The surface this nanobody covers on PCu(A)C, a copper chaperone from Dissulfurispira thermophila, is a stretch of strands and loops rich in valine, methionine and proline, with several charged residues alongside. All structures and effects on binding described here are computed, and none has been tested experimentally.

Target sequence: MRLRILLIIMAVTVANCVQKPPDIQISDAVTVASPIMHGVVSVFMRISNNGGRDMLVGASTDIDGSVVELHDVKDGKMVKVKGIKIPSHDKIEMIPGGMHIMIFKMPDEIKDGFEFTLYLHFERYGKKAVKLKVVKG

Starting nanobody: EVQLVESGGGLVQAGGSLRLFCAASGFTVSSYLMAWLRQAPGKRREWVALILSSGTTLYADSVKDRFTISRDNAKNTVSLQMNSLKPEDTAIYFCARFDLPFGPLWGQGTQVTVSS

Backbone model:
Amino acid sequence: MRLRILLIIMAVTVANCVQKPPDIQISDAVTVASPIMHGVVSVFMRISNNGGRDMLVGASTDIDGSVVELHDVKDGKMVKVKGIKIPSHDKIEMIPGGMHIMIFKMPDEIKDGFEFTLYLHFERYGKKAVKLKVVKG
Amino acid sequence: EVQLVESGGGLVQAGGSLRLFCAASGFTVSSYLMAWLRQAPGKRREWVALILSSGTTLYADSVKDRFTISRDNAKNTVSLQMNSLKPEDTAIYFCARFDLPFGPLWGQGTQVTVSS
């Protein structure tokens, strides 16, 4: 009796921990430099997930001292957010006027075509590297 | 007051062309990143074309080589020339001003319907 109950509890616990892994792809990525604020760029992209649900919980770059923020729009206002849900078998659109990434403390003089790597930090997928080129406005 | 007004949408056959217009008032379009976005029924809004203050243009892969964004500074308008239209291009098209860090300005949108 006790051993059968333990096996059932262990089997249920193991089954509940097994979720489909997320399958993250990035497309239509674009980085534009702010024409007004020096050392600031905005990043737009499509995040496609062909697997289990995930959460984008942060991002970083290979540029020393840079600061990355995740932004959304609520009630017509841009707000910093701690995470963005990545639903299973769905897409997230980061667009001008919607969800987007802002990067601060980039070099004050960013040349057109400046290359850097953005690391997206997903809760389950882990780190995803995206190579980007800055387009100057 | 600051406004964006889209126009030029309509019904067009696949393979046809259509030109959208975005009239801006209360600001100068050449001072901002201006964008065309679209939203198909049941789908999320996606960006289509960008024009930067410098005049540099950028396109989503799905519309590259078929769509052209441009602006007329004298008329204070942004336009989207859409060629070789496909049923998949059926959507409400929105003009937007991206205004870091102050939040976006949107138009009300114009419907484009591409029939087979």

Residues are numbered sequentially, without an antibody scheme. Each candidate is made from the best design so far, the parent sequence.

What proline in place of Thr56 and tryptophan in place of Phe98 produce is weaker predicted binding. In the parent, Thr56 rests on the target's Val135, and Phe98, in CDR3, fits against its Ser42, Phe44, Pro96 and His100. Tryptophan may be too bulky there, or proline may distort CDR2, but the candidate cannot be placed reliably on the target.

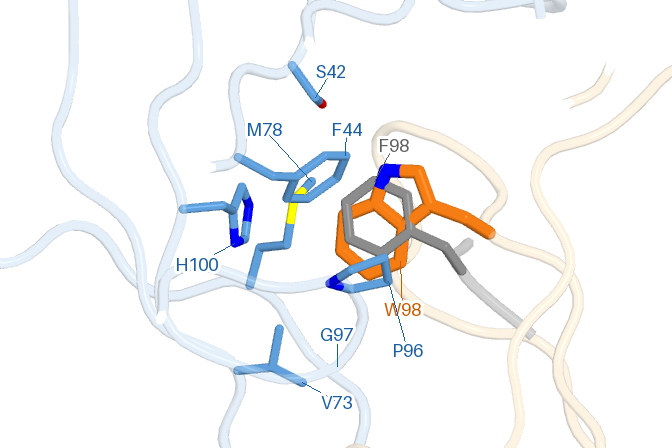
Tryptophan (orange) in place of Phe98 (gray), with target residues in blue, including Phe44, Pro96 and His100. In every panel, a dashed line is a polar contact in that particular model; the text follows the consensus of the predictions, so the two can differ.

With lysine in place of Gly55 and threonine in place of Phe102, the binder is predicted to underperform the parent sequence. Gly55 has no stable contact and Phe102 only grazes the target's Met78, so the contacts do not explain the decline.

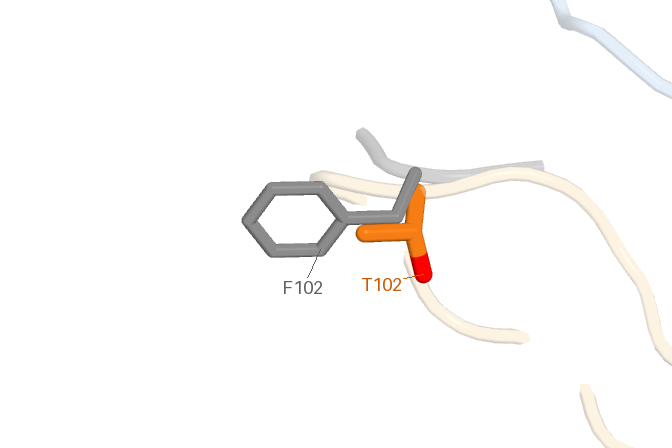
Threonine in place of Phe102, with no target residue near enough to draw.

For glutamine in place of Ala35 and aspartate in place of Ser53, affinity is estimated to be far lower than the parent's. Ala35 brushes the target's Pro96, and Ser53 hydrogen-bonds to the backbone of its Gly137. The new contacts are uncertain, but glutamine may lack room, and aspartate cannot donate a hydrogen bond as serine does.

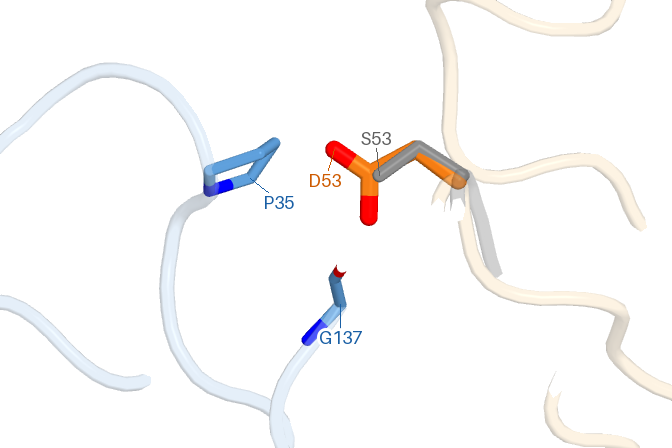
Aspartate in place of Ser53, overlaid on the parent's pose near target Pro35 and Gly137.

Arginine in place of Ala35, with glycine in place of Phe98, appears highly detrimental to modeled binding. No dependable arrangement emerges. Glycine removes the ring lying against the target's Phe44 and Pro96, while arginine probably pushes a large charge toward the same nonpolar patch.

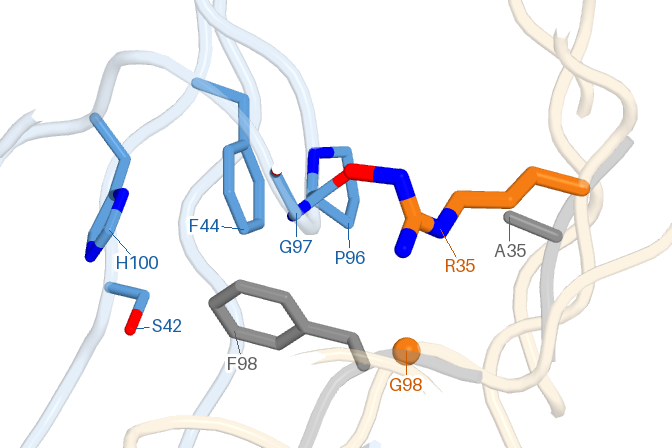
Glycine in place of Phe98 and arginine in place of Ala35, near target Phe44, Pro96 and His100.

In this binder, aspartate in place of Leu52 and threonine in place of Ser54 reduce predicted binding. Leu52 contacts the target's Val32, Val135 and Gly137, the last of which Ser54 also touches. A carboxylate is likely a poor partner for the valines, though the new geometry is unresolved.

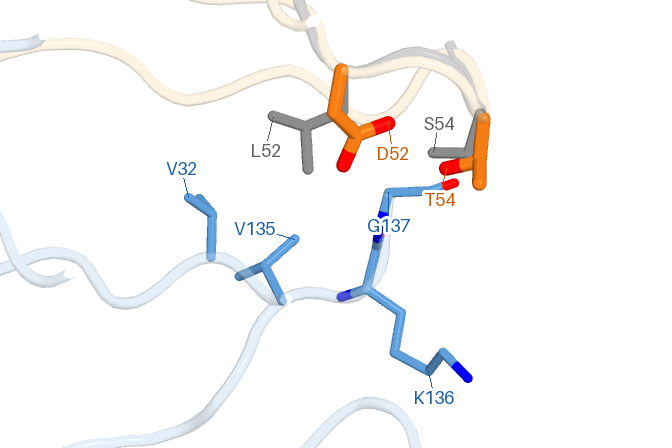
Aspartate in place of Leu52 and threonine in place of Ser54, overlaid on the parent's pose near target Val32, Val135 and Gly137.

What arginine in place of Leu33 and phenylalanine in place of Leu100 produce is much tighter predicted binding. In CDR1, Leu33 lies against the target's Val32 and Pro96, whereas arginine hydrogen-bonds to the backbone of target Ala33 and leans on target Pro35. In CDR3, Leu100 reaches only the target's Met102, while phenylalanine also meets its Met37, His71, Met78 and Phe104. Flexible methionines mold well around an aromatic ring, which plausibly helps, although the two replacements are not tested separately.

Elsewhere, the binder's Arg44 gains target Ile92 and its Trp47 gains target Pro96. Leu52 and Thr56 ease away from target Val135, and Phe98 from target Ser42. This candidate becomes the parent sequence.

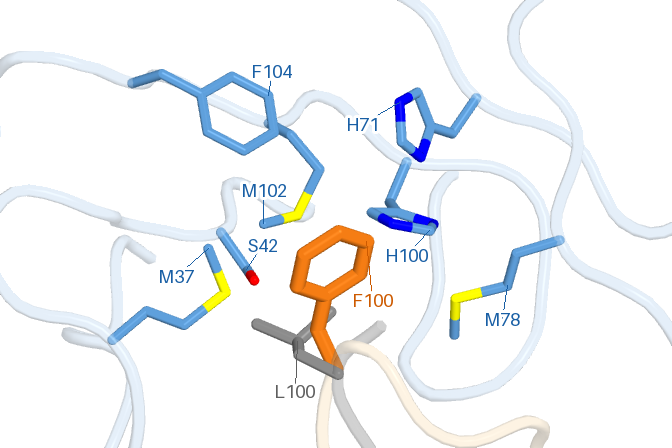
Phenylalanine in place of Leu100, among target Met37, His71, Met78, Met102 and Phe104.

With phenylalanine in place of Arg33 and tyrosine in place of Phe100, the binder is expected to fall far short of its new parent. Its placement is uncertain, but phenylalanine cannot supply arginine's hydrogen bond, and tyrosine may bury a hydroxyl in a largely nonpolar pocket.

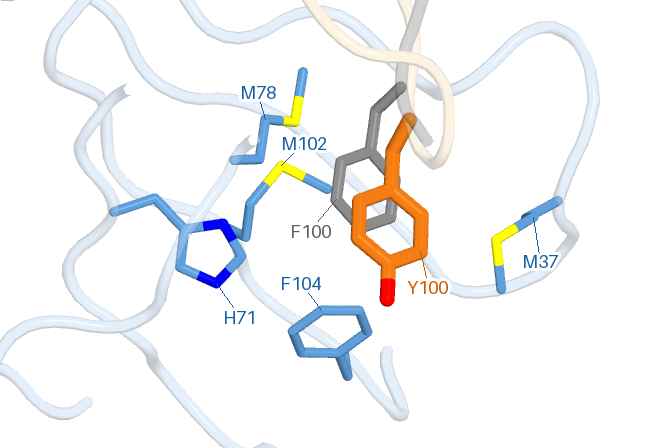
Tyrosine in place of Phe100, beside target Met37, His71, Met78, Met102 and Phe104.

The candidate with lysine in place of Arg33 and valine in place of Thr56 has an estimated affinity far below the parent's. Thr56 only skims the target's Val135 and Lys136, so suspicion falls on lysine, which keeps the charge but may miss arginine's bond to the target backbone. No reliable structure confirms this.

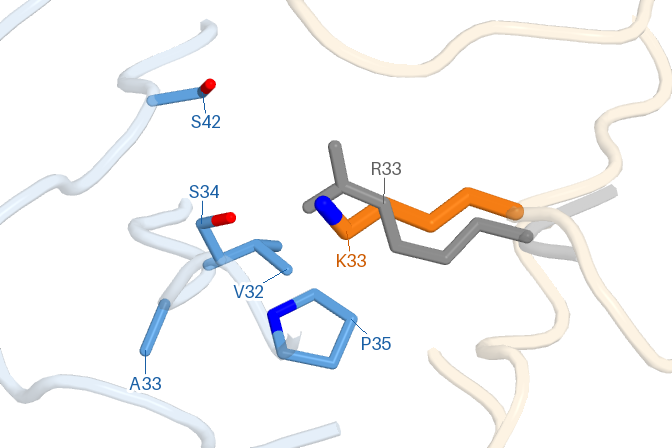
Lysine in place of Arg33, near target Val32, Ala33 and Pro35.

Aspartate in place of Leu52, with tyrosine in place of Phe102, appears very harmful to predicted binding. In this parent, Leu52 sits against the target's Val32 and Gly137, and Phe102 against its Ile36. Both replacements add polarity at nonpolar contacts, a plausible cost, though their positions remain unsettled.

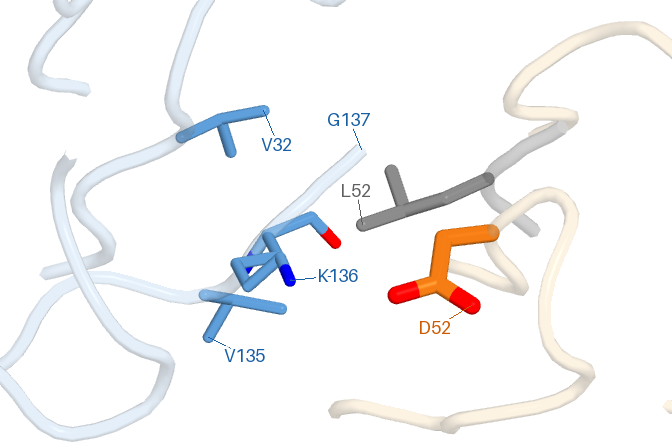
Aspartate in place of Leu52, near target Val32, Val135 and Gly137.

Aspartate in place of Thr56 and serine in place of Phe100 sharply reduce computed binding. Asp56 stays marginal, just reaching the target's Lys136. Ser100 retains only a faint touch on target Met78, so the emptied pocket is the likely cause. The binder's Arg33 also picks up target Val32, while its Arg44 loses target Ile92.

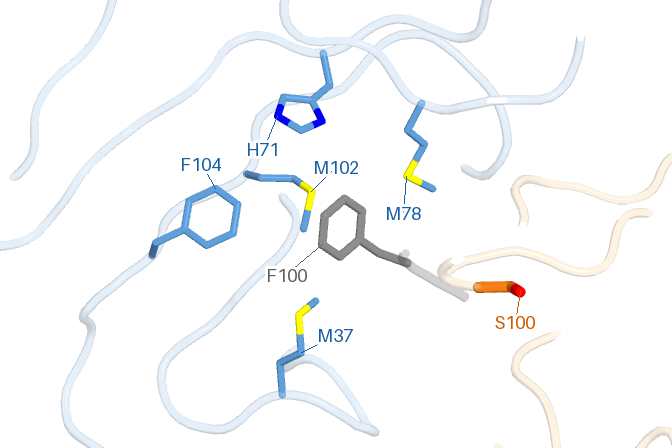
Serine in place of Phe100, with target Met37, Met78, Met102 and Phe104.

What leucine in place of Arg33 and aspartate in place of Ser54 produce is much weaker predicted binding, with no trustworthy model of the complex. Restoring leucine gives up the hydrogen bond to target Ala33, and aspartate brings a charge beside target Gly137. Either could be responsible, and keeping Phe100 does not make up for them.

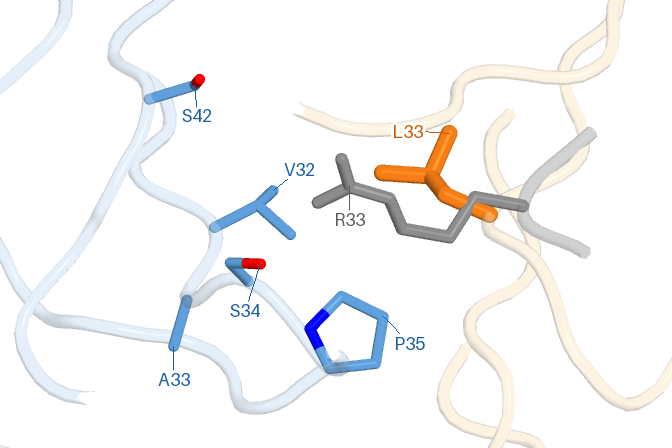
Leucine in place of Arg33, near target Val32, Ala33 and Pro35.

With glutamate in place of Thr56 and isoleucine in place of Phe100, the binder is predicted to trail the parent badly. Thr56 is peripheral, whereas Phe100 fills the target's methionine-lined pocket. The new contacts are unknown, but branched isoleucine probably cannot span that pocket as a flat ring does.

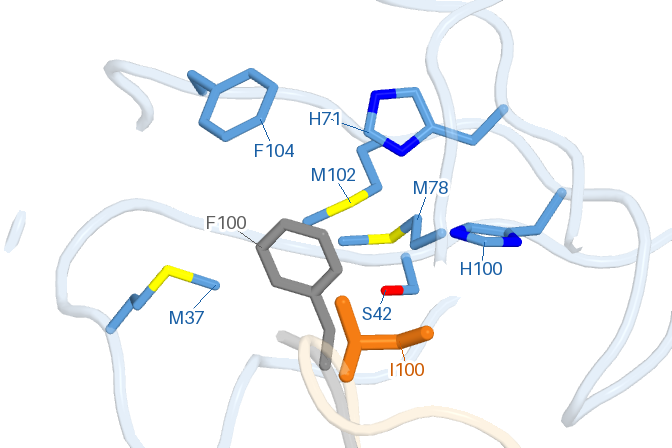
Isoleucine in place of Phe100, among target Met37, His71, Met78, Met102 and Phe104.

For threonine in place of Phe102 and serine in place of Gly103, affinity is estimated to be higher than the parent's. Threonine gives up the contact with target Ile36 and only brushes target Met78. Serine hydrogen-bonds to the backbone of target Gly76, which glycine scarcely reaches. That bond may explain the gain, especially as Thr102 appears in an earlier losing pair, but neither replacement is isolated. Both are carried forward into the parent sequence.

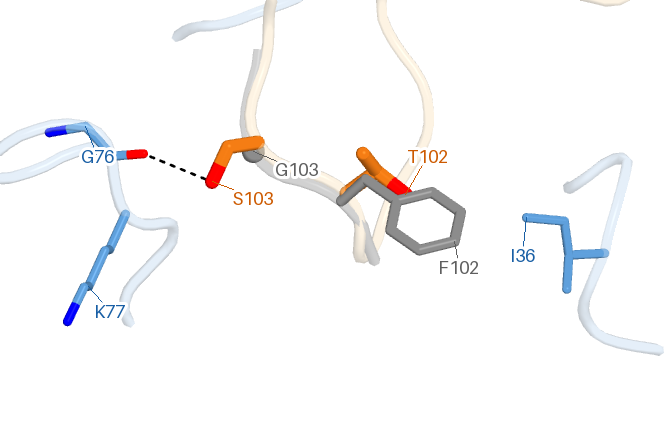
Serine in place of Gly103 and threonine in place of Phe102, near target Ile36, Gly76 and Lys77.

Leucine in place of Ala35, with tryptophan in place of Phe100, appears strongly detrimental to modeled binding. In the parent, Ala35 now nestles against the target's Pro96, and Phe100 still occupies its pocket. Larger side chains may overfill either site, although the model is too uncertain to show a clash.

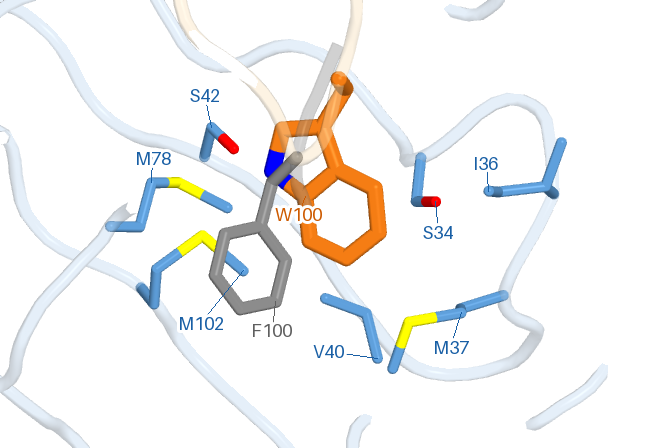
Tryptophan in place of Phe100, near target Ile36, Met37, Met78 and Met102.

In this binder, glycine in place of Ala35 and glutamine in place of Leu58 greatly reduce predicted binding. Glycine removes the methyl group against target Pro96, and glutamine puts an amide where leucine meets target Val30 and Val135. Lost nonpolar packing is a reasonable inference, with no settled structure to check it.

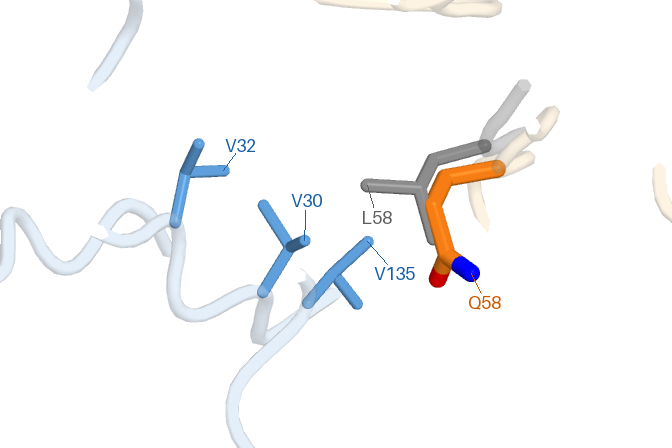
Glutamine in place of Leu58, beside target Val30, Val32 and Val135.

What methionine in place of Arg33 and leucine in place of Phe98 produce is far weaker predicted binding. Neither side chain can be located with confidence. Methionine cannot donate a hydrogen bond to target Ala33, and leucine may cover target Phe44 and Pro96 less well than a ring.

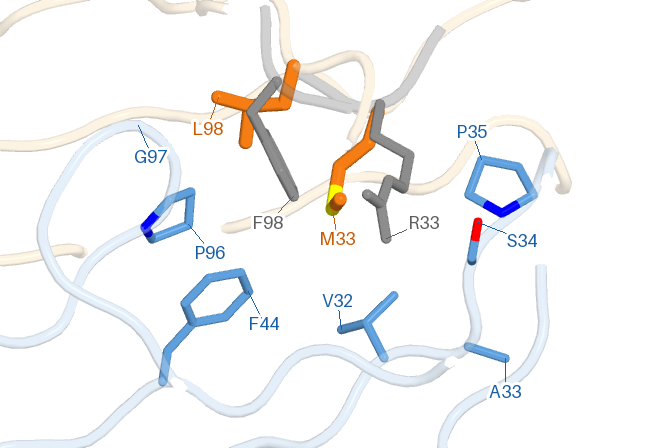
Methionine in place of Arg33 and leucine in place of Phe98, near target Ala33, Pro35, Phe44 and Pro96.

The best design overall carries Arg33, Phe100, Thr102 and Ser103. Its interface is modeled with confidence, and it is predicted to bind far better than the starting nanobody.

Final sequence: EVQLVESGGGLVQAGGSLRLFCAASGFTVSSYRMAWLRQAPGKRREWVALILSSGTTLYADSVKDRFTISRDNAKNTVSLQMNSLKPEDTAIYFCARFDFPTSPLWGQGTQVTVSS

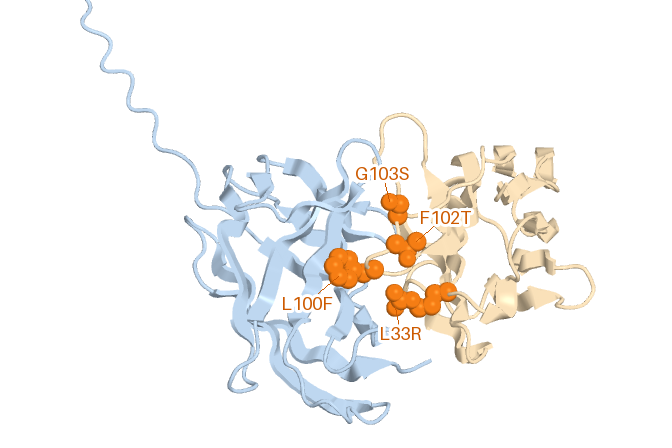
The final complex, with the target pale blue, the binder pale orange and the changed side chains as orange spheres.

For this target, the predictions favor closely fitted nonpolar side chains supported by hydrogen bonds to the target's backbone. They prefer phenylalanine at binder position 100 for the methionine-lined pocket, and at 98 against target Phe44 and Pro96. Leucines at 52 and 58 cover the target's valines, and a small alanine suits position 35. The binder's Arg33, Ser53 and Ser103 bond to the backbone of target Ala33, Gly137 and Gly76, respectively.

The framework, never varied here, also carries part of the modeled interface. Its Arg44 and Glu46 form salt bridges with target Asp90 and Arg46, while its Leu37, Arg45 and Trp47 gather around target Ile95.

Because every replacement comes in a pair, the cautions are inferences. The predictions disfavor resizing either phenylalanine or Ala35, putting polar groups against the valines, and exchanging Arg33, even for lysine.